Scientist: The target is a helix-turn-helix transcriptional regulator from Methylobacterium, and the binder is an antibody Fv.

Target: MDIELAARQLEALGNPTRLKVYRALAGAGREGLPVGELQRRVGIPASTLSHHLRRLIETGLAVQERQATTLLSRAVQPAMRSLVAFLAEGCGVD

Starting design: VH: QVQLQQSGADLVRPGASVKLSCTASGFTITDYPMHWVKQRPEQGLEWIGRIDPRNGNTKYAPKFQDKATLTADTSSNTAYLQLSSLTSEDTAVYYCGRGFALDSWGQGTTLTVSS VL: DIVMTQSQKLMSTSVGDRVSITCKASQIIPARVAWYQQKPGQSPKPLIYLIEERQTGVPDRFTGSGSGTDFTLTINNVQSDDLADYFCLQNQDSPATFGAGTKLELK

This is the structural model for those sequences.
Amino acid sequence: MDIELAARQLEALGNPTRLKVYRALAGAGREGLPVGELQRRVGIPASTLSHHLRRLIETGLAVQERQATTLLSRAVQPAMRSLVAFLAEGCGVD
Amino acid sequence: QVQLQQSGADLVRPGASVKLSCTASGFTITDYPMHWVKQRPEQGLEWIGRIDPRNGNTKYAPKFQDKATLTADTSSNTAYLQLSSLTSEDTAVYYCGRGFALDSWGQGTTLTVSS
Amino acid sequence: DIVMTQSQKLMSTSVGDRVSITCKASQIIPARVAWYQQKPGQSPKPLIYLIEERQTGVPDRFTGSGSGTDFTLTINNVQSDDLADYFCLQNQDSPATFGAGTKLELK
């Protein structure tokens, strides 16, 4: 795994609000969440949520898809697994 | 509307250097690593390297370490590939690509190295 | 360097068929395998990343699968617009490496 990718993903998760956003998306599974439901679960303004989602999307930890008038967001779980495996490498996790 | 606009085709002599450009629109290059890829009909696609424009950090494939230099100019939202000591082996199409999954590609720049 | 081998250079198919294009890695790749489509005179078009994640705007008849060293791009209900070259990429370890490609053509 590219060290610059890992650093950017960790930086994206190193914000308490973005971590809450990521965890809400991860808990929703492959179906994802509409933007309004995600906003309700995290309790932040729409413009603030849009900013945090963009940071997660730019690092590949989340993806967003518009279906008609509905904007759905979901966690990219394989990306998180790859990051966790990278960090655990050489740490003696048996 | 993410786009990567590359500089035009170039014809150069052996031994010269060339600098190819890749200008981004629809995003800021400091938000993504930028990659360069070489394509020749018989050798296929070859990854040259990537730059993280935020800090200037680079990684090169060993084959290109003494051939290629990657730079970025954040004020012009442009990534650059410089190729030195050109030979006929450098005749190819060169692509720039965005991000951790190469999720957007430029249109390509044809470089011809001819005596 | 990780070698990505696409053993079939050319595959012939018919509209409506299901086609599987394979890519074998010289070592285990946990996650970072992608697939690209390229037509003559065009740049590669992203299809799949992280083995199975579809890029935005890519039809769901394109699916990615695999694990370990064996990876597959499957095209269901092949259409004439799908006739192109297809490349796998590993971006797990540096240097990133591409397969040599598989050309899909009409029978």

Where does the antibody sit?

Colleague: Mainly on the target's N-terminal helix, around Glu4, Leu5 and Arg8, and on patches near Glu58 and Val76. Numbering is sequential along each chain; residues marked VH or VL are the binder's, and all others the target's. The structures and binding effects here are computed predictions, not experimental findings. Each variant builds on the best design so far, the template.

Scientist: VH Asn57 hydrogen-bonds to Glu4, and VH Phe100 rests against Leu5, Arg8 and Thr59. Briefly: VH N57K plus VH F100M, and binding?

Colleague: Predicted to impair it greatly. No reliable binding mode emerges, and neither edit can be singled out.

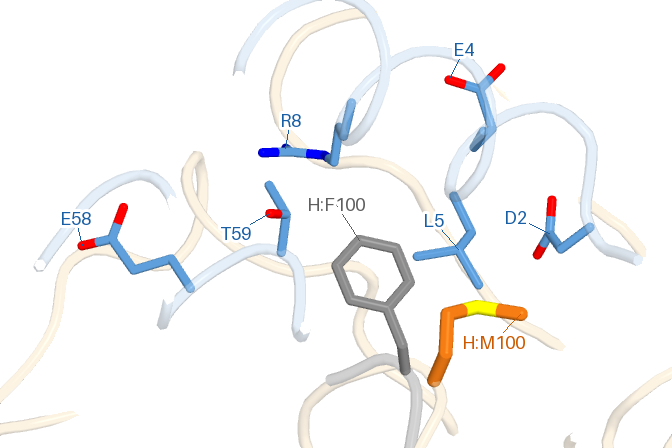
VH F100M overlaid on the earlier pose near Leu5, Arg8 and Thr59, with the old side chain gray, the new orange and target residues blue. The close-ups each come from a single predicted structure, whose polar contacts are dashed; only those that persist from model to model count as bonds in the text.

Scientist: Is the binder improved by VH F100L alone, at that same contact?

Colleague: It appears not; predicted binding worsens sharply, leaving the antibody's placement uncertain. Leucine is hydrophobic too, so the ring's broad, flat shape probably matters.

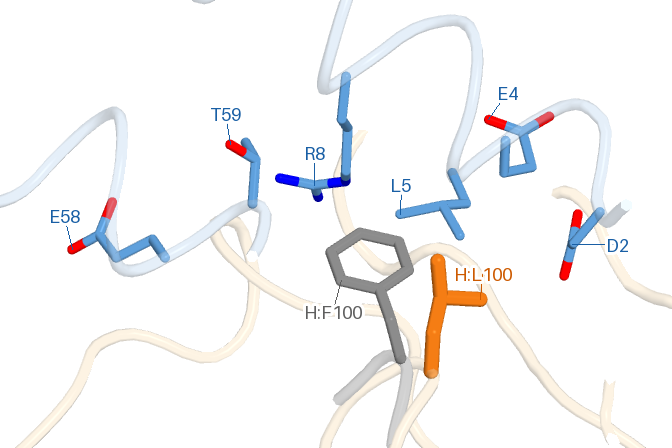
VH F100L overlaid on the earlier pose near Leu5, Arg8 and Thr59.

Scientist: VH Tyr32 leans on Glu58, while VH Leu102 makes no lasting contact. Does VH Y32H with VH L102I enhance binding?

Colleague: No, predicted binding is essentially unaltered, so the template stays. VH His32 still meets Glu58, and VH Phe100 adds contact with Glu4. One flat ring can apparently replace another here.

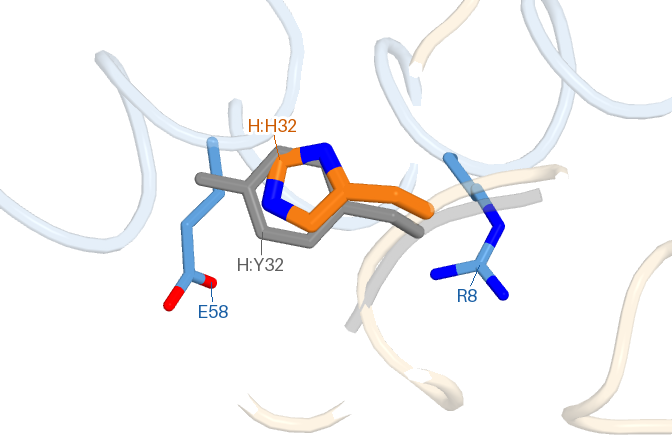
VH Y32H with Arg8 and Glu58.

Scientist: VH Arg50 forms a salt bridge with Asp2 and touches Glu4. How would VH R50L, with VH F100W at the Leu5 contact, change the interaction?

Colleague: It would be expected to weaken it greatly, with no dependable pose. A lost charge pair or an oversized ring could be responsible.

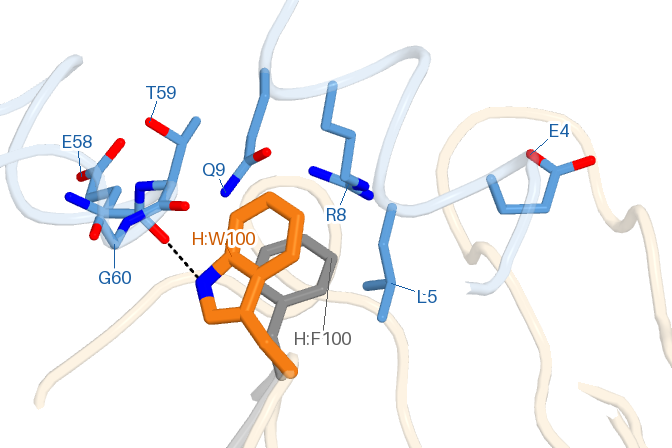
VH F100W with Leu5, Arg8 and Thr59.

Scientist: VL Pro30 has no steady target partner. Your verdict on VL P30Y: help, hindrance or neither?

Colleague: A large predicted hindrance, with no settled placement. The contacts don't explain it.

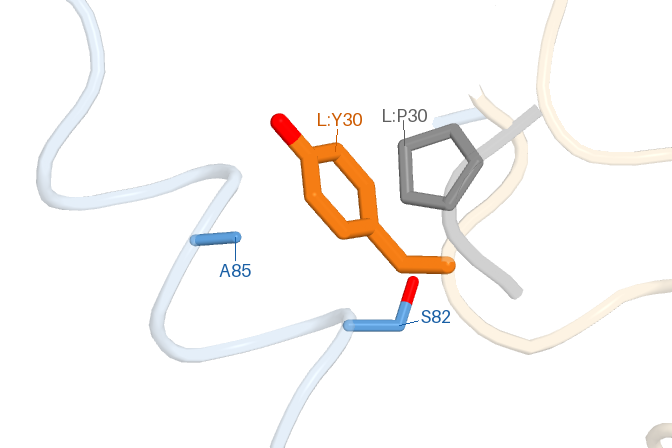
VL P30Y with Ser82 and Ala85.

Scientist: VH Asp31 hydrogen-bonds to Arg8 through its backbone and lies against the similarly charged Glu58. True or false: VH D31Y would favor binding.

Colleague: False; it is predicted to disfavor binding, and the pose becomes uncertain. Tyrosine's bulk may cost more than relieving the repulsion gains.

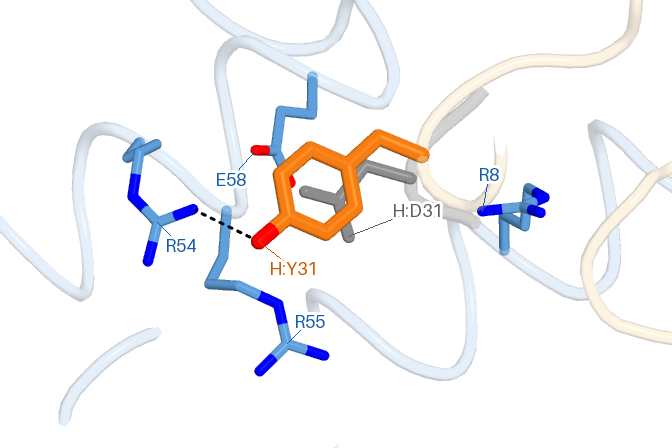
VH D31Y with the target's Arg8, Arg54 and Glu58.

Scientist: VL Gln92 shares a backbone-to-backbone hydrogen bond with Met1. Briefly: VL Q92E and binding?

Colleague: Predicted to improve it, so this becomes the template. The Met1 bond persists, and VH Asp31 gains a salt bridge with the target's Arg54. A negative charge may suit the target's nearby amino terminus, though the contacts don't establish that.

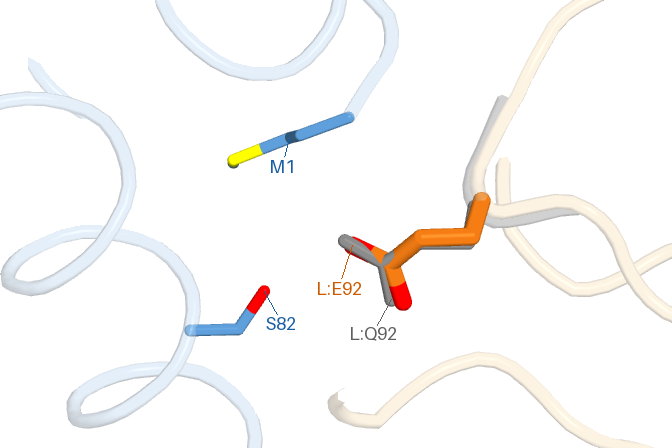
VL Q92E with Met1 and Ser82.

Scientist: VH Arg50 pairs with Asp2, VH Arg54 pairs with Glu11 while lying against Arg8, and VL Tyr49 grazes Val76. Is the binder improved by VH R50E, VH R54K and VL Y49R?

Colleague: It appears not; computed binding is far worse, and the pose changes. Both VH positions disengage, while VL Arg49 pairs with Glu65, near the positive Arg74. Reversing a charge beside Asp2 and Glu4 plausibly contributes, but that edit isn't isolated.

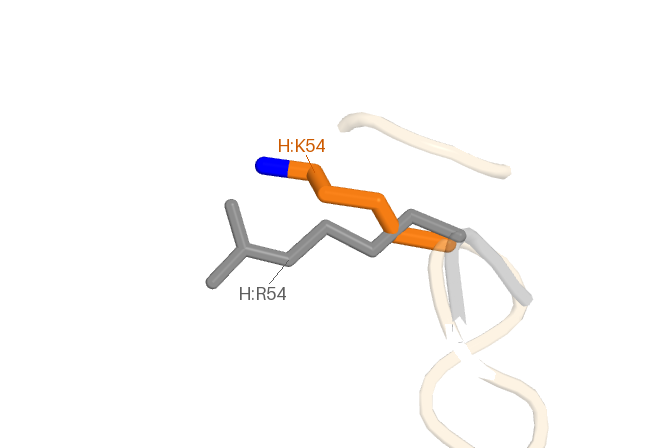
VH R54K, with the old binder overlaid on the new pose and no target residue close enough to draw.

Scientist: VH Asp31 contacts the target's Arg8, Arg54 and Glu58, VH Asn57 bonds to Glu4, and VL Arg54 has no steady partner. Do VH D31S, VH N57P and VL R54S enhance binding?

Colleague: No, predicted binding is about the same, and they aren't kept. VH Ser31 trades the salt bridge and repulsion for a hydrogen bond to Glu58. Glu4 loses its bonds to VH positions 55 and 57, and VH Phe100 leaves Thr59. Gains and losses may cancel.

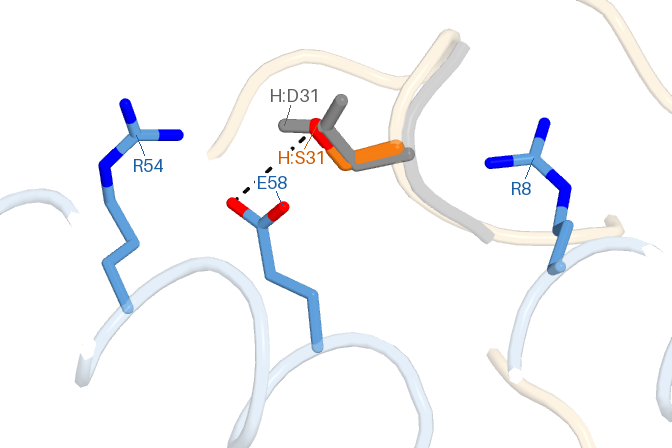
VH D31S with the target's Arg8, Arg54 and Glu58.

Scientist: Neither VH Ala101 nor VL Pro30 consistently touches the target. How would VH A101K with VL P30I change the interaction?

Colleague: It would weaken it severely, the prediction says, with no clear binding mode. Perhaps the loops cannot accommodate one or both larger side chains.

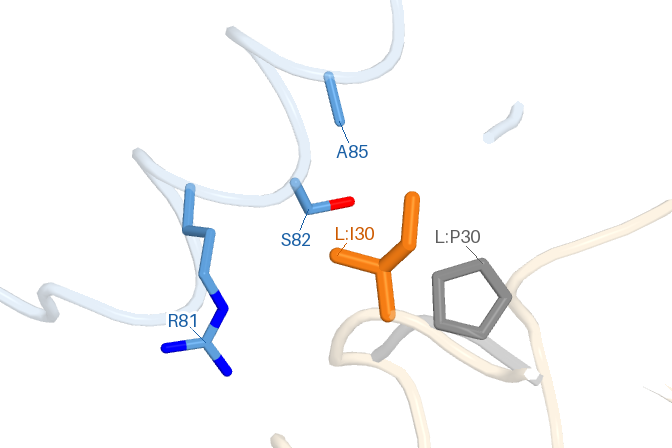
VL P30I with Arg81, Ser82 and Ala85.

Scientist: VL Leu50 nestles against Pro78 and Ala79. Is VL L50T a help, a hindrance or neither?

Colleague: A major predicted hindrance, and no reliable pose remains. Threonine is shorter and more polar, so it probably covers this nonpolar patch poorly.

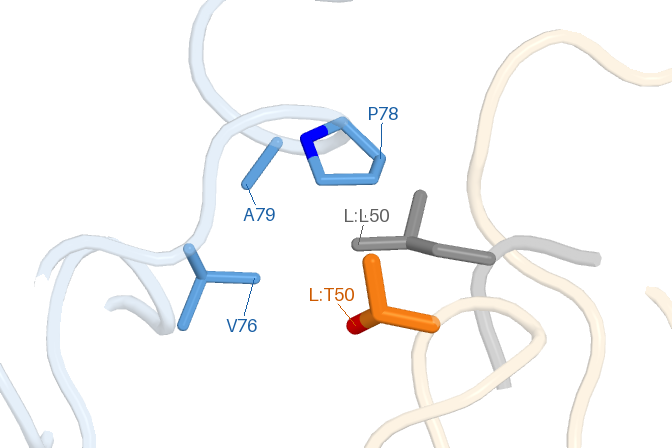
VL L50T with Val76, Pro78 and Ala79.

Scientist: True or false: VL P30I alone, replacing that unengaged proline, would favor binding.

Colleague: False; modelled binding worsens. VL Ile30 reaches Ala85 and VH Asp52 meets Glu4, but these added contacts don't explain the decline.

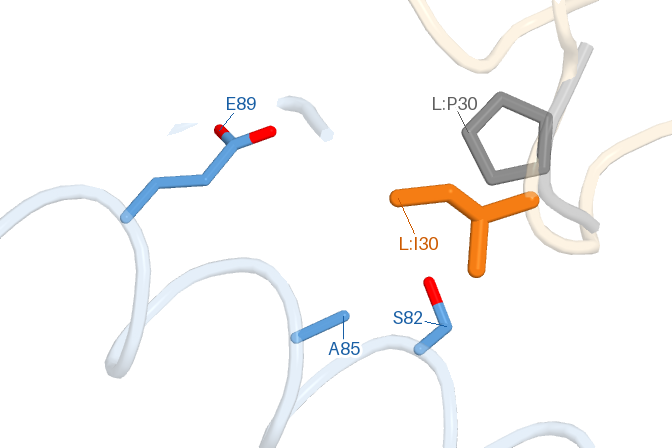
VL P30I with Ser82, Ala85 and Glu89.

Scientist: Briefly: VH A101K alone, replacing the unengaged alanine, and binding?

Colleague: Predicted to impair it badly, with the placement unresolved. In this template, a long charged side chain may lack room or a partner.

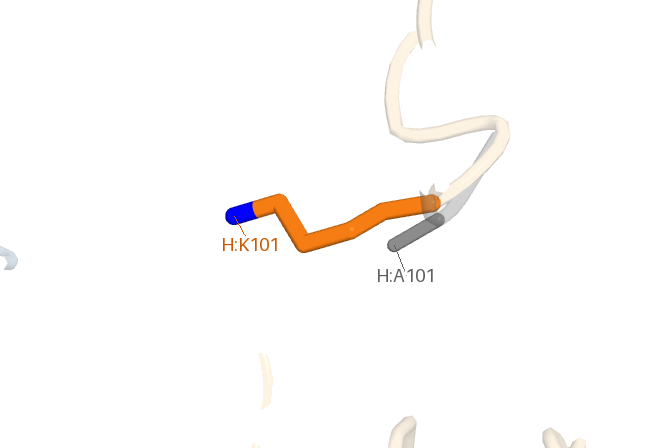
VH A101K, with no target residue close enough to draw.

Scientist: VL Arg32 hydrogen-bonds to Ser82, and framework residue VL Tyr49 brushes Val76. Is the binder improved by VL R32W and VL Y49F together with VH A101K?

Colleague: It appears so; predicted binding improves, and all three enter the template. VH Lys101 hydrogen-bonds to the backbone of Ile57, VL Trp32 covers Leu5, and VL Phe49 meets Val63. Among other shifts, VH Phe100 exchanges Arg8 and Thr59 for Asp2. The new nonpolar contacts may seat the antibody so that lysine finds a partner, though no single edit can take the credit.

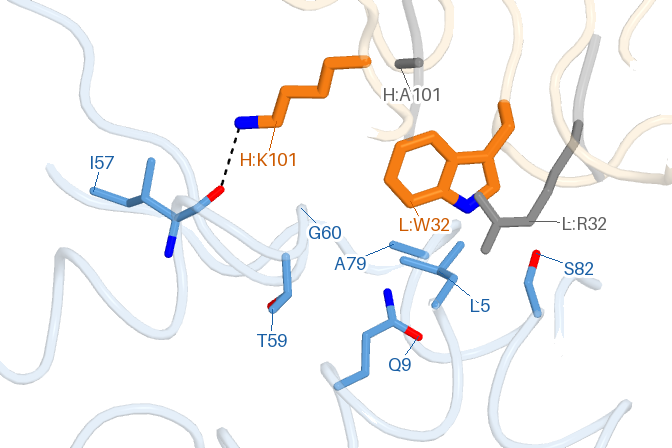
VL R32W and VH A101K with Leu5, Ile57 and Ser82.

Scientist: VH Pro33 now presses on Arg8, and VH Asn57 still bonds to Glu4. Do VH P33A and VH N57S enhance binding?

Colleague: Yes, they enhance predicted binding, and both carry forward. VH Ser57 keeps the hydrogen bond and also packs against Glu4, which VH Phe100 releases. VH Ala33 only skims Arg8. Smaller side chains may fit the helix better, but their effects aren't separated.

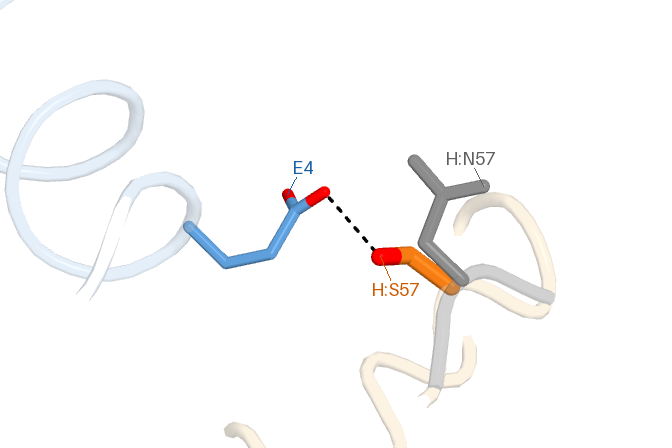
VH N57S with Glu4.

Scientist: VH Phe100 touches Asp2 and Leu5; VL Leu50 touches Gly60, Val76 and Ala79; VL Asp93 hydrogen-bonds to Met1's backbone. How would VH F100S, VL L50P and VL D93G change the interaction?

Colleague: They would be expected to weaken it drastically, leaving no trustworthy pose. Losing two hydrophobic anchors and a hydrogen-bonding group probably removes too much support.

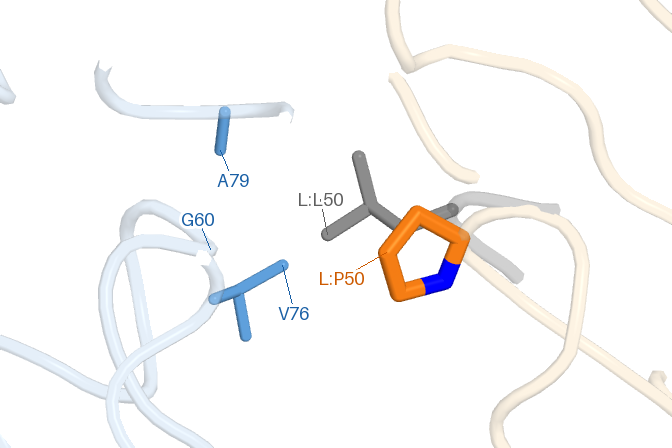
VL L50P overlaid on the earlier pose near Gly60, Val76 and Ala79.

Scientist: VL Pro30 now just brushes Pro78 and Ser82. True or false: on this template, VL P30I would favor binding.

Colleague: True, by prediction, and it is kept. VL Ile30 lies against Arg81 and Ser82, whereas earlier it reached Ala85. The intervening edits probably position this loop so that isoleucine fits along the helix.

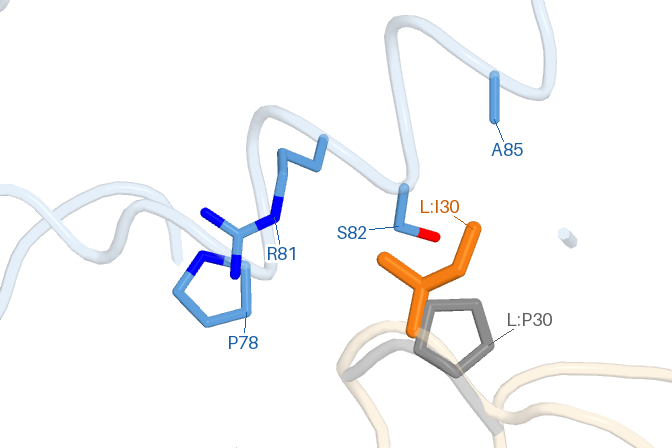
VL P30I with Pro78, Arg81, Ser82 and Ala85.

Scientist: Which design is best overall?

Colleague: That one, carrying VH P33A, N57S and A101K, and VL P30I, R32W, Y49F and Q92E. Its predicted binding is far better than the starting design's, and its interface is modelled with confidence.

Final design: VH: QVQLQQSGADLVRPGASVKLSCTASGFTITDYAMHWVKQRPEQGLEWIGRIDPRNGSTKYAPKFQDKATLTADTSSNTAYLQLSSLTSEDTAVYYCGRGFKLDSWGQGTTLTVSS VL: DIVMTQSQKLMSTSVGDRVSITCKASQIIIAWVAWYQQKPGQSPKPLIFLIEERQTGVPDRFTGSGSGTDFTLTINNVQSDDLADYFCLQNEDSPATFGAGTKLELK

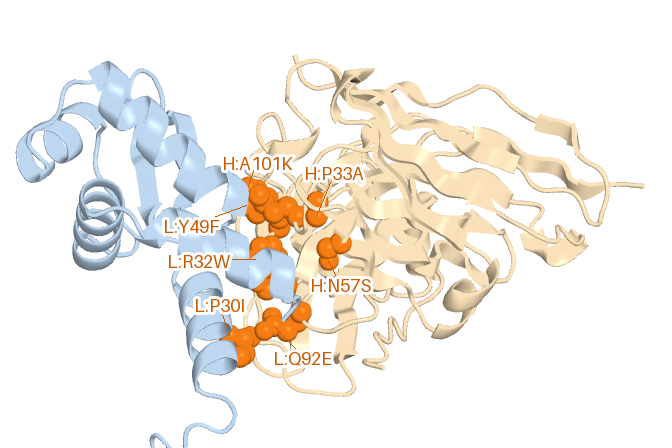
The final complex, with the target pale blue, the binder pale orange and side chains that differ from the start as orange spheres.

Scientist: So what does this target want from a binder?

Colleague: The predictions favor complementary charges along its N-terminal stretch: VH Arg50 for Asp2, VH Asp52 for Arg8 and VH Arg54 for Glu11, with small hydrogen-bond donors, VH Asn55 and VH Ser57, for Glu4. They also favor VL Glu92 beside Met1. Further salt bridges in the final model, not individually probed, join VL Glu52 to Arg30, VL Glu53 to Arg30 and Arg74, and VL Arg54 to Glu65.

For packing, they favor VH Phe100 and VL Trp32 on Leu5, VL Phe49 on Val63, and VL Leu50 on Gly60 and Val76. VH Lys101 and VL Ile30 are favored only alongside other edits, since each alone harms an earlier template.

They disfavor giving up the VH Phe100 ring, shortening VL Leu50, and placing tyrosine at VH position 31 or VL position 30. Combinations that remove VH Arg50's positive charge also fare poorly.